# Mutating a minibinder against a MarR family regulator

The binder covered a surface of a MarR family transcriptional regulator from Pseudomonadota, made up of an arginine-rich helical patch and a pair of strands joined by a proline-rich loop. Effects on binding were inferred from computed models of the complex, so neither structures nor outcomes were measured.

Target sequence: MSAPAKTRPAAKVPPAARTRPASARSPAVDTLVRTVAGFRGQDFDAANCPVRDVLDQIGGKWTTLLLIMLVERPHRFGELRRGLPDISQRMLTQSLRDLQRDGLVSRHVHPTVPPSVEYRLTPLGASLLEPLAALVGWAATHHGAIRAARAAFEQAAA

Starting binder, 85 residues: MSIKEIIEQLKEYGDEEVKEALDRILDVIFDDPDDKDLLKLLLKYLSENFDKFIEKIEKSNPDAAEIVKKYFKYLIDNIEKLIKN

Here is the predicted structure of the unmutated complex.
Amino acid sequence: MSAPAKTRPAAKVPPAARTRPASARSPAVDTLVRTVAGFRGQDFDAANCPVRDVLDQIGGKWTTLLLIMLVERPHRFGELRRGLPDISQRMLTQSLRDLQRDGLVSRHVHPTVPPSVEYRLTPLGASLLEPLAALVGWAATHHGAIRAARAAFEQAAA
Amino acid sequence: MSIKEIIEQLKEYGDEEVKEALDRILDVIFDDPDDKDLLKLLLKYLSENFDKFIEKIEKSNPDAAEIVKKYFKYLIDNIEKLIKN
């Protein structure tokens, strides 16, 4: 008589097949649903989910602005700091470290007199700007509706 | 006294070339204070150029040489502290 030695594996993809599109769902949305469902399969690890990792980077307060500055040209740390006057030195250091860790920027130490550090957008980082432009476009188109919904929510909650 | 405060004091005594060098030194420190190899490179730069900085300031502001030497020593000491911890 054998009993299961361990808890059940991670939950399978929810049964979303019965959803009905509110409007004709694009093939891109169908692909998105299947992609996320695939990552939630066996051996899914949220800490290693590539979709979540990218969304966390995009959600960083300074990430989009730093990427935009770097697409125009390479920058030294001080140029980035002066170009974003509201960013603290600590937040800039951490933001660049995170972007470097994810391969979106590269850090170059130059043994000039005095030494200097330059940041550049990698090809991977540059490729992220295309989907970001689409998201920014959506936000620009719909910000009025979002603000109206926020106002209605806060009136109902008061 | 913070490294930024030391550098701002030193900038009061330097010409535009010295001010630019000091701003670049500050940028290196702020970039990654945990990059010990870069901080060691910065100390090497400071030690190799200390006398040149002092001589430039003595030519234009001879009474400031002792104050500037003091602030350079503070700067070096604070960078050494970052390297150790």
């Amino acid at each position: 008589m054998s009993a299961p030695a361990k808890t059940r594996p991670a939950a399978k993809v929810p049964p979303a097949a019965r959803t009905r599109p509110a409007s004709a769902r694009s093939p891109a949305v169908d692909t998105l649903v299947r992609t996320v469902a695939g990552f939630r399969g066996q051996d899914f690890d949220a800490a290693n989910c590539p979709v979540r990792d990218v969304l966390d980077q995009i959600g960083g307060k300074w990430t989009t602005l730093l990427l935009i500055m770097l697409v125009e040209r390479p920058h030294r740390f001080g140029e980035l700091r002066r170009g974003l006057p509201d960013i603290s030195q600590r937040m800039l250091t951490q933001s660049l470290r995170d972007l470097q860790r994810d391969g979106l920027v590269s850090r170059h130490v130059h043994p000039t007199v005095p030494p200097s550090v330059e940041y550049r957008l990698t090809p991977l980082g540059a490729s992220l700007l295309e989907p970001l432009a689409a998201l920014v476009g959506w936000a620009a188109t719909h910000h009025g509706a979002i603000r109206a919904a926020r106002a209605a929510f806060e009136q109902a909650a008061a | 006294m913070s490294i930024k405060e030391i550098i701002e004091q030193l900038k009061e005594y330097g010409d535009e070339e010295v001010k630019e060098a000091l701003d670049r030194i500050l940028d290196v420190i702020f970039d990654d204070p945990d990059d010990k190899d870069l901080l060691k490179l910065l100390l090497k730069y400071l030690s190799e150029n200390f006398d040149k900085f002092i001589e430039k300031i003595e030519k234009s502001n001879p009474d400031a040489a002792e104050i500037v030497k003091k602030y350079f020593k503070y700067l070096i000491d604070n960078i050494e502290k970052l390297i150790k911890n």

In the starting model, binder helix 2 lay along the target's Phe77, Gly78, Arg81 and Arg82 and reached the strand residues Arg107, Val117 and Tyr119. Helix 3 rested against the target loop at Val113, Pro114 and Pro115. Each trial made two mutations in the current lead, initially this design.

Trial 1. Asp31Ala in helix 2 and Asn85Gln at the C-terminus left computed binding about level, and neither was kept. Asp31 had formed a salt bridge with the target's Arg107 and a hydrogen bond with Tyr119. Alanine gave up the bridge but still touched Phe77 and Val117, and its backbone bonded to Tyr119. New packing by binder Asp27 and Leu38 may have compensated. Position 85 made no lasting contact.

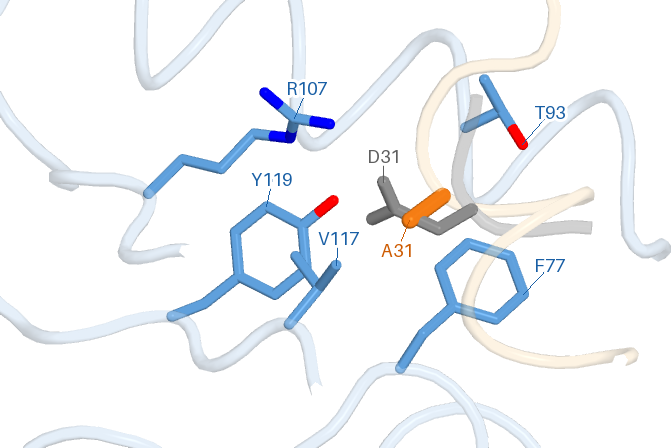
Asp31Ala, with the old side chain in gray, the new one in orange, and target residues including Phe77, Arg107 and Tyr119 in blue. These views use one predicted model apiece and draw its polar contacts as dashes; a bond that most other predictions lack is treated as absent in the text.

Trial 2. With Phe30His in helix 2 and Leu38Phe in helix 3, computed binding went down sharply. Phe30 had leaned on the target's Phe77 and Gln89, while Leu38 grazed the strands and Pro115. The variant could not be placed reliably, so a more polar ring at 30 and extra bulk at 38 were both possible causes.

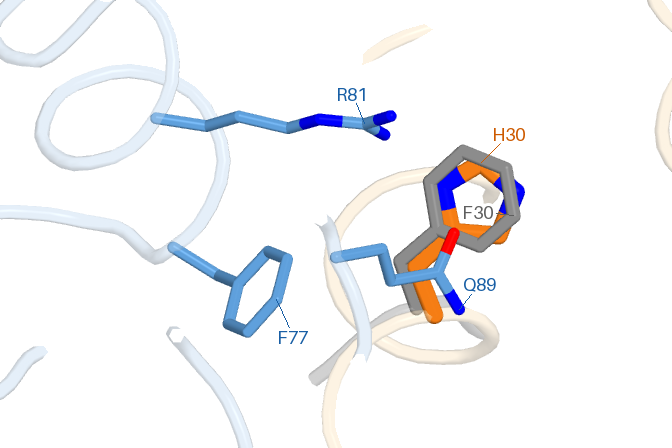
Phe30His with the target's Phe77, Arg81 and Gln89.

Trial 3. Val28Gln in helix 2 and Leu41Phe in helix 3 sent computed binding far down. Both original residues met the target's Pro115, Val28 only lightly. No dependable complex emerged, though a polar amide or a larger ring could each have fitted that nonpolar spot poorly.

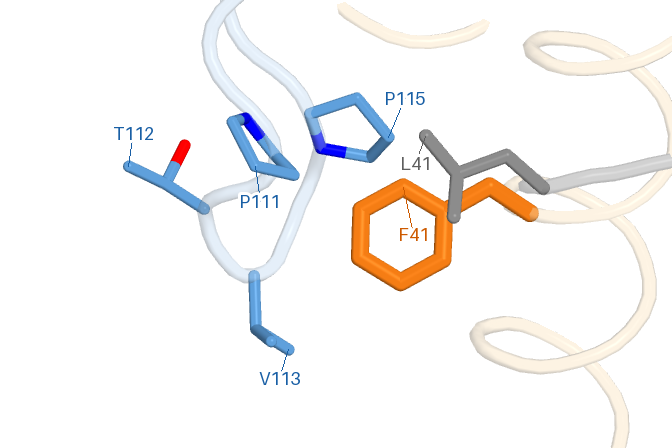
Leu41Phe with the target's Pro111, Val113 and Pro115.

Trial 4. Computed binding went down with Asp31Val and, in helix 4, Tyr74Glu. Valine lay against the target's Phe77, Arg107 and Val117 but had no bond to Tyr119, which both aspartate and alanine had managed. That loss may have mattered, although position 74, away from the interface, could have affected the binder's fold.

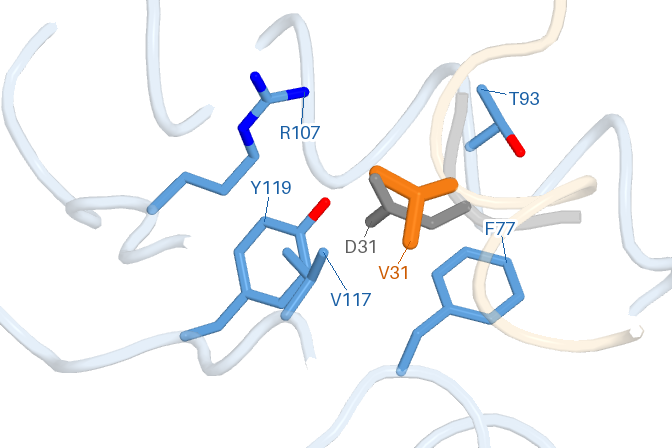
Asp31Val with the target's Phe77, Arg107, Val117 and Tyr119.

Trial 5. Asp31Phe, paired with Asp35Glu in the following loop, brought a steep drop in computed binding. Both aspartates had bridged to the target's Arg107, and the variant's placement was uncertain. Since glutamate preserves the charge, the bulky ring at 31 seemed the likelier cause.

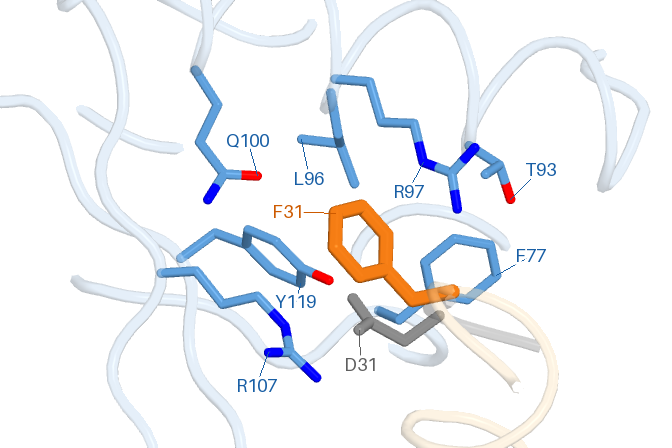
Asp31Phe with the target's Phe77, Arg97, Arg107 and Tyr119.

Trial 6. With Arg24Lys in helix 2 and Leu42Ala in helix 3, computed binding went up, and this variant became the current lead. Arg24 had hydrogen-bonded to the target's Thr112 and Pro114 backbone, but held its charge near Arg76. Lysine instead lay along Arg76 and Ser116. Ala42 settled on Pro115, which leucine had only brushed, and binder Ile25 reached Pro114. Binder Asp27 traded its bridges to Arg81 and Arg82 for a bond to the Gly78 backbone. The smaller side chains probably let the loop sit closer, though their contributions were not separated.

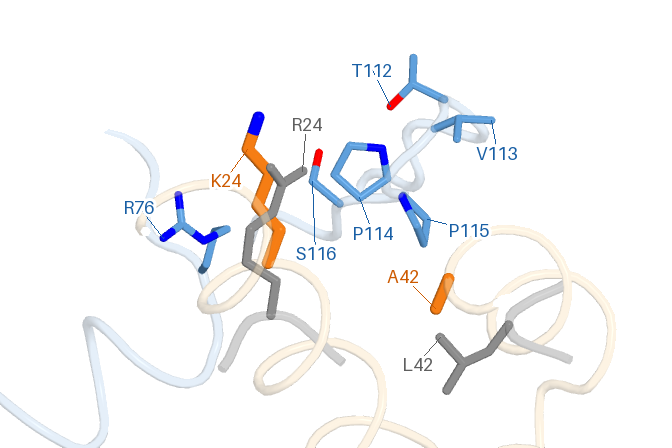
Arg24Lys and Leu42Ala with the target's Arg76, Pro114, Pro115 and Ser116.

Trial 7. Asp23Ala in helix 2, together with Leu38Phe, took computed binding down a long way. Asp23 had been at the fringe of the target's Arg76, and Leu38 sat on Val109. The model gave no trustworthy arrangement, but this repeat with a different partner suggested limited room at 38.

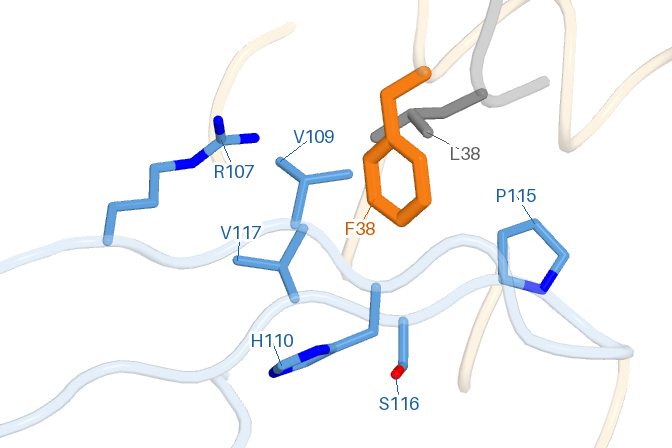
Leu38Phe with the target's Val109, Pro115 and Val117.

Trial 8. Computed binding fell heavily with Leu41Phe and Tyr45His, both in helix 3. Phenylalanine kept the target's Pro115 but lost Pro111, while histidine met Val113 and Pro114 as tyrosine had. Binder Lys44 also came off Val113, and Lys24 moved from Ser116 to Pro114. The helix apparently sat differently on the loop.

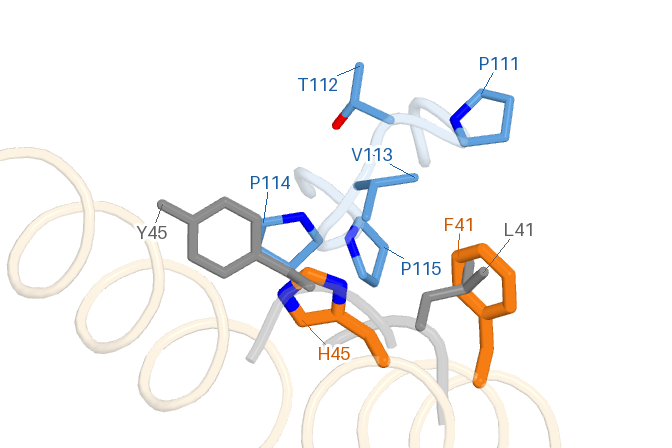
Leu41Phe and Tyr45His with the target loop from Pro111 to Pro115.

Trial 9. Lys24Phe and, in helix 3, Glu48Leu drove computed binding well down. The ring left the target's Arg76 and Ser116 for Pro114 and Pro115, and binder Ala21 and Ile25 lost their hold on Pro114. Position 48 only skimmed Val113 before and after, so displacement by the ring was the more plausible explanation.

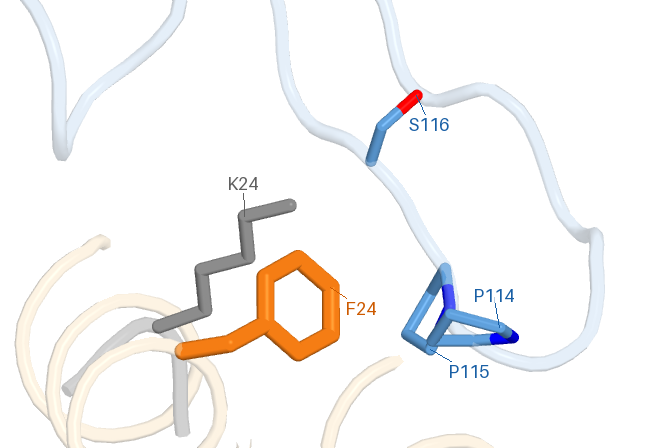
Lys24Phe with the target's Pro114, Pro115 and Ser116, the old binder laid onto the new pose.

Trial 10. A large fall in computed binding followed Asp27Phe and Tyr45Lys. In the current lead, Asp27 paired with the target's Arg76 and bonded to the Gly78 backbone, while Tyr45 covered Val113 and Pro114. No clear binding mode remained. Removing an acid from a basic patch and putting charge against a nonpolar loop could both have hurt.

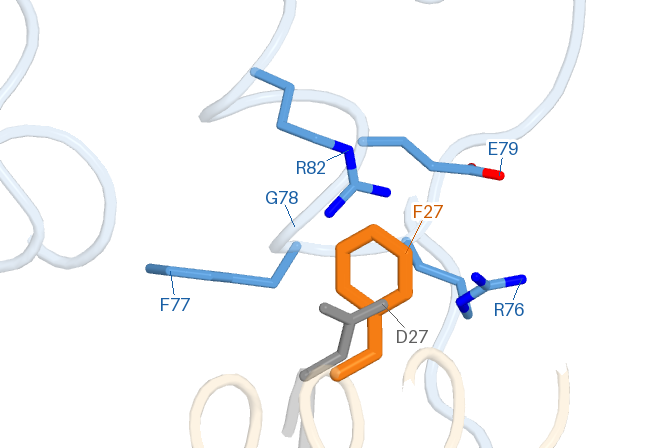
Asp27Phe with the target's Arg76, Gly78 and Arg82, the variant laid onto the earlier design's pose.

Trial 11. Asp31Ile with Ala42Asn pushed computed binding far down, leaving the geometry unresolved. Isoleucine could not reproduce the aspartate's side-chain bonds to the target's Arg107 and Tyr119, and asparagine brought a polar group to the position facing Pro115. Either could have been responsible.

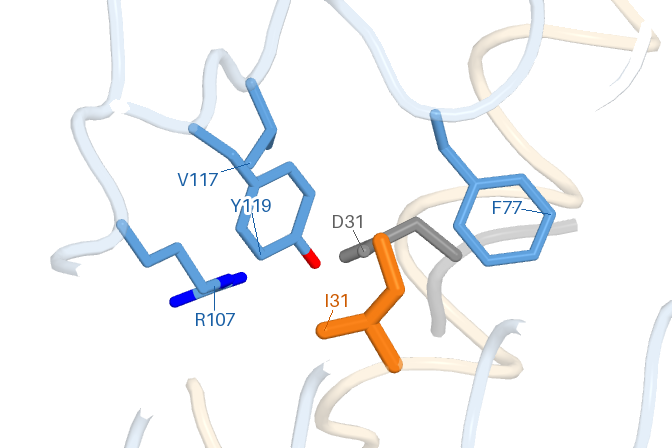
Asp31Ile with the target's Phe77, Arg107, Val117 and Tyr119.

Trial 12. Lys4Glu in helix 1 and Phe30Ile raised computed binding, and both were carried forward in the current lead. Glutamate replaced a like-charge encounter with the target's Arg81 by a salt bridge. Isoleucine stayed on Phe77 but let go of Gln89, while binder Val28 gained Ser116 and Leu38 gained Pro115. Better charge matching, closer seating or both could have accounted for the rise.

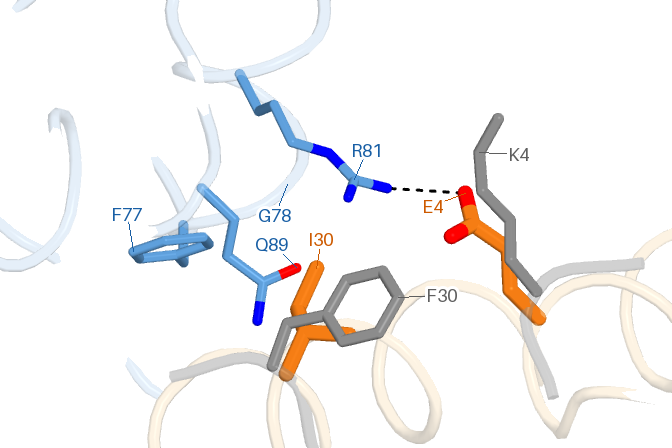
Phe30Ile and Lys4Glu with the target's Phe77, Arg81 and Gln89.

Trial 13. Computed binding went down steeply with Asp27Leu and Leu41Phe. Asp27 had been bridging the target's Arg76 and Arg82, which leucine cannot do, and Leu41 had fitted against Pro111 and Pro115. The variant found no convincing position. Both sites had figured in earlier losses, so the cause stayed ambiguous.

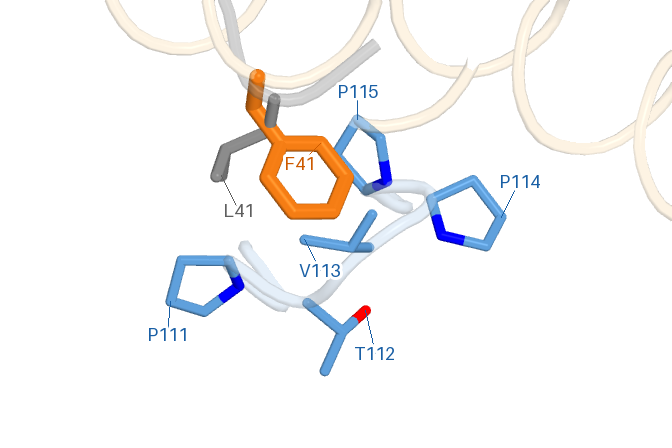
Leu41Phe with the target's Pro111, Val113 and Pro115, the variant laid onto the earlier design's pose.

Trial 14. Ala42Gly and Glu48Gln made little difference to computed binding and were not retained. Without the methyl group, position 42 only grazed the target's Pro115, and position 48 stayed at the edge of Val113. This suggested that being small mattered more at 42 than the packing itself.

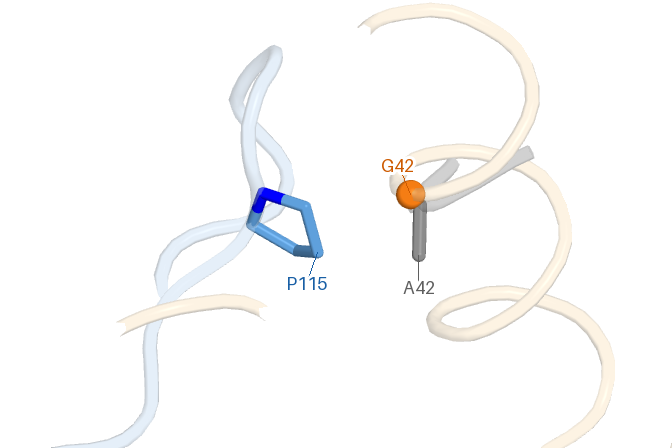
Ala42Gly with the target's Pro115.

Trial 15. Lys24Arg combined with Asp31Ala lowered computed binding greatly. Arginine recovered its hydrogen bonds to the target loop, along with its like-charge approach to Arg76. Binder Ile25 shifted off Pro114, and Leu38 and Ala42 lost Pro115. Ala31 had no bond to Arg107 or Tyr119. Alanine's earlier tolerance pointed toward the arginine, although that was in a different background.

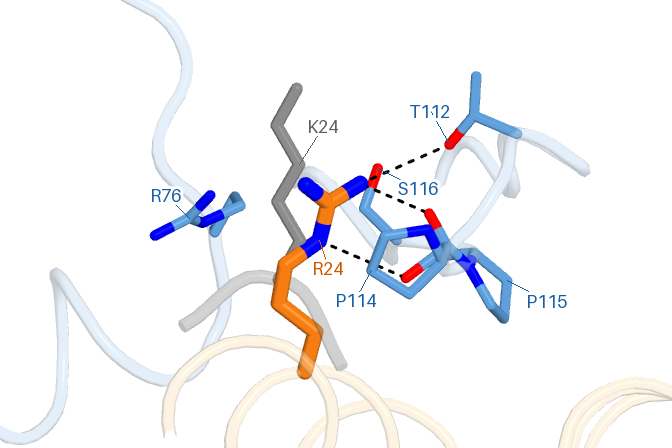
Lys24Arg with the target's Arg76, Thr112, Pro114 and Pro115.

Trial 16. With Glu4Lys and, in helix 2, Glu20Lys, computed binding dropped a long way. The salt bridges from Glu4 to the target's Arg81 and from Glu20 to Arg76 both disappeared. Lys4 faced a like charge, Lys20 made no consistent contact, and binder Val28 and Leu38 lost their packing on Ser116 and Pro115. The basic patch presumably disfavored so much added positive charge.

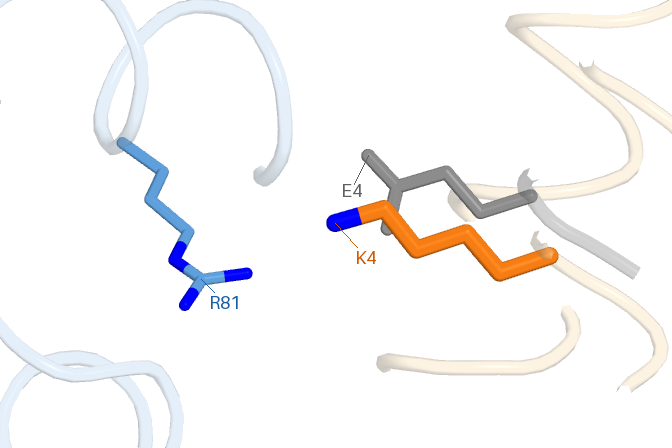
Glu4Lys with the target's Arg81.

Trial 17. Glu4Arg and Ile30Met held computed binding roughly steady, and the current lead stayed. Arg4 put a positive charge near the target's Arg81, while methionine touched Phe77 and restored the contacts with Gln89. Unless methionine offset a penalty, the bridge at 4 was dispensable, which made Glu20Lys the stronger suspect in trial 16.

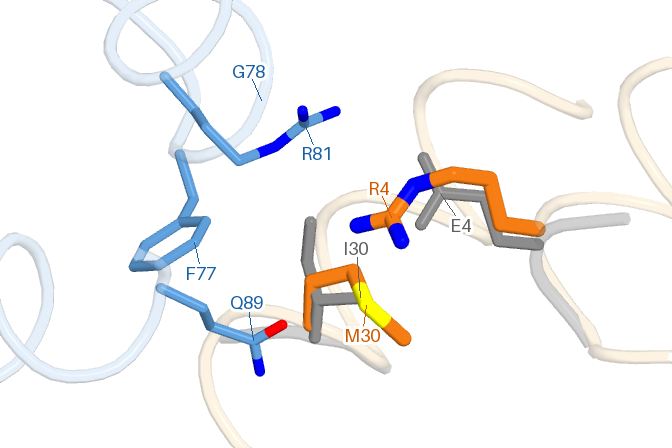
Ile30Met and Glu4Arg with the target's Phe77, Arg81 and Gln89.

The best design came from trial 12 and carried Lys4Glu, Arg24Lys, Phe30Ile and Leu42Ala. Its computed binding was far above that of the start, with a confidently modelled interface.

Final binder: MSIEEIIEQLKEYGDEEVKEALDKILDVIIDDPDDKDLLKLALKYLSENFDKFIEKIEKSNPDAAEIVKKYFKYLIDNIEKLIKN

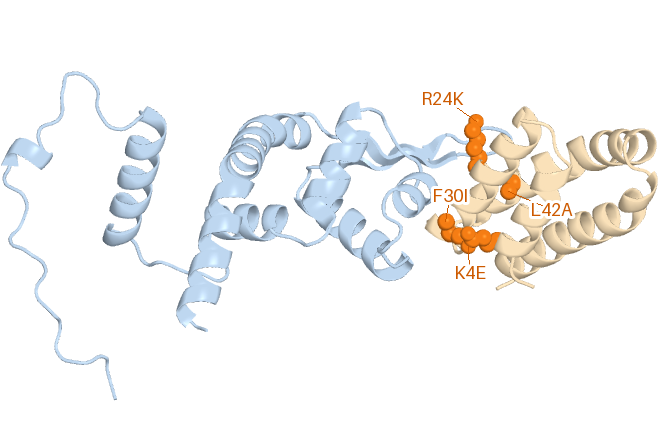
The final complex, with the target in pale blue, the binder in pale orange and the side chains that differ from the start as orange spheres.

On this target, the predictions favored acids facing the arginines and close nonpolar packing around the proline-rich loop, although paired mutations left individual contributions uncertain. Binder Glu20 and Asp27 served the target's Arg76 and Arg82, while Asp31 engaged Arg107 and Tyr119. Glu4 complemented Arg81 but appeared less important. Position 30 needed to cover Phe77, with isoleucine or methionine serving.

Around the target loop, the models preferred leucine at binder positions 38 and 41, alanine or glycine at 42, and lysine at 24, with Ala21, Ile25, Val28, Lys44 and Tyr45 completing the packing. The predictions argued against phenylalanine at 24, 38 or 41, arginine at 24, hydrophobic residues larger than alanine at 31, and giving up the acids at 20 and 27.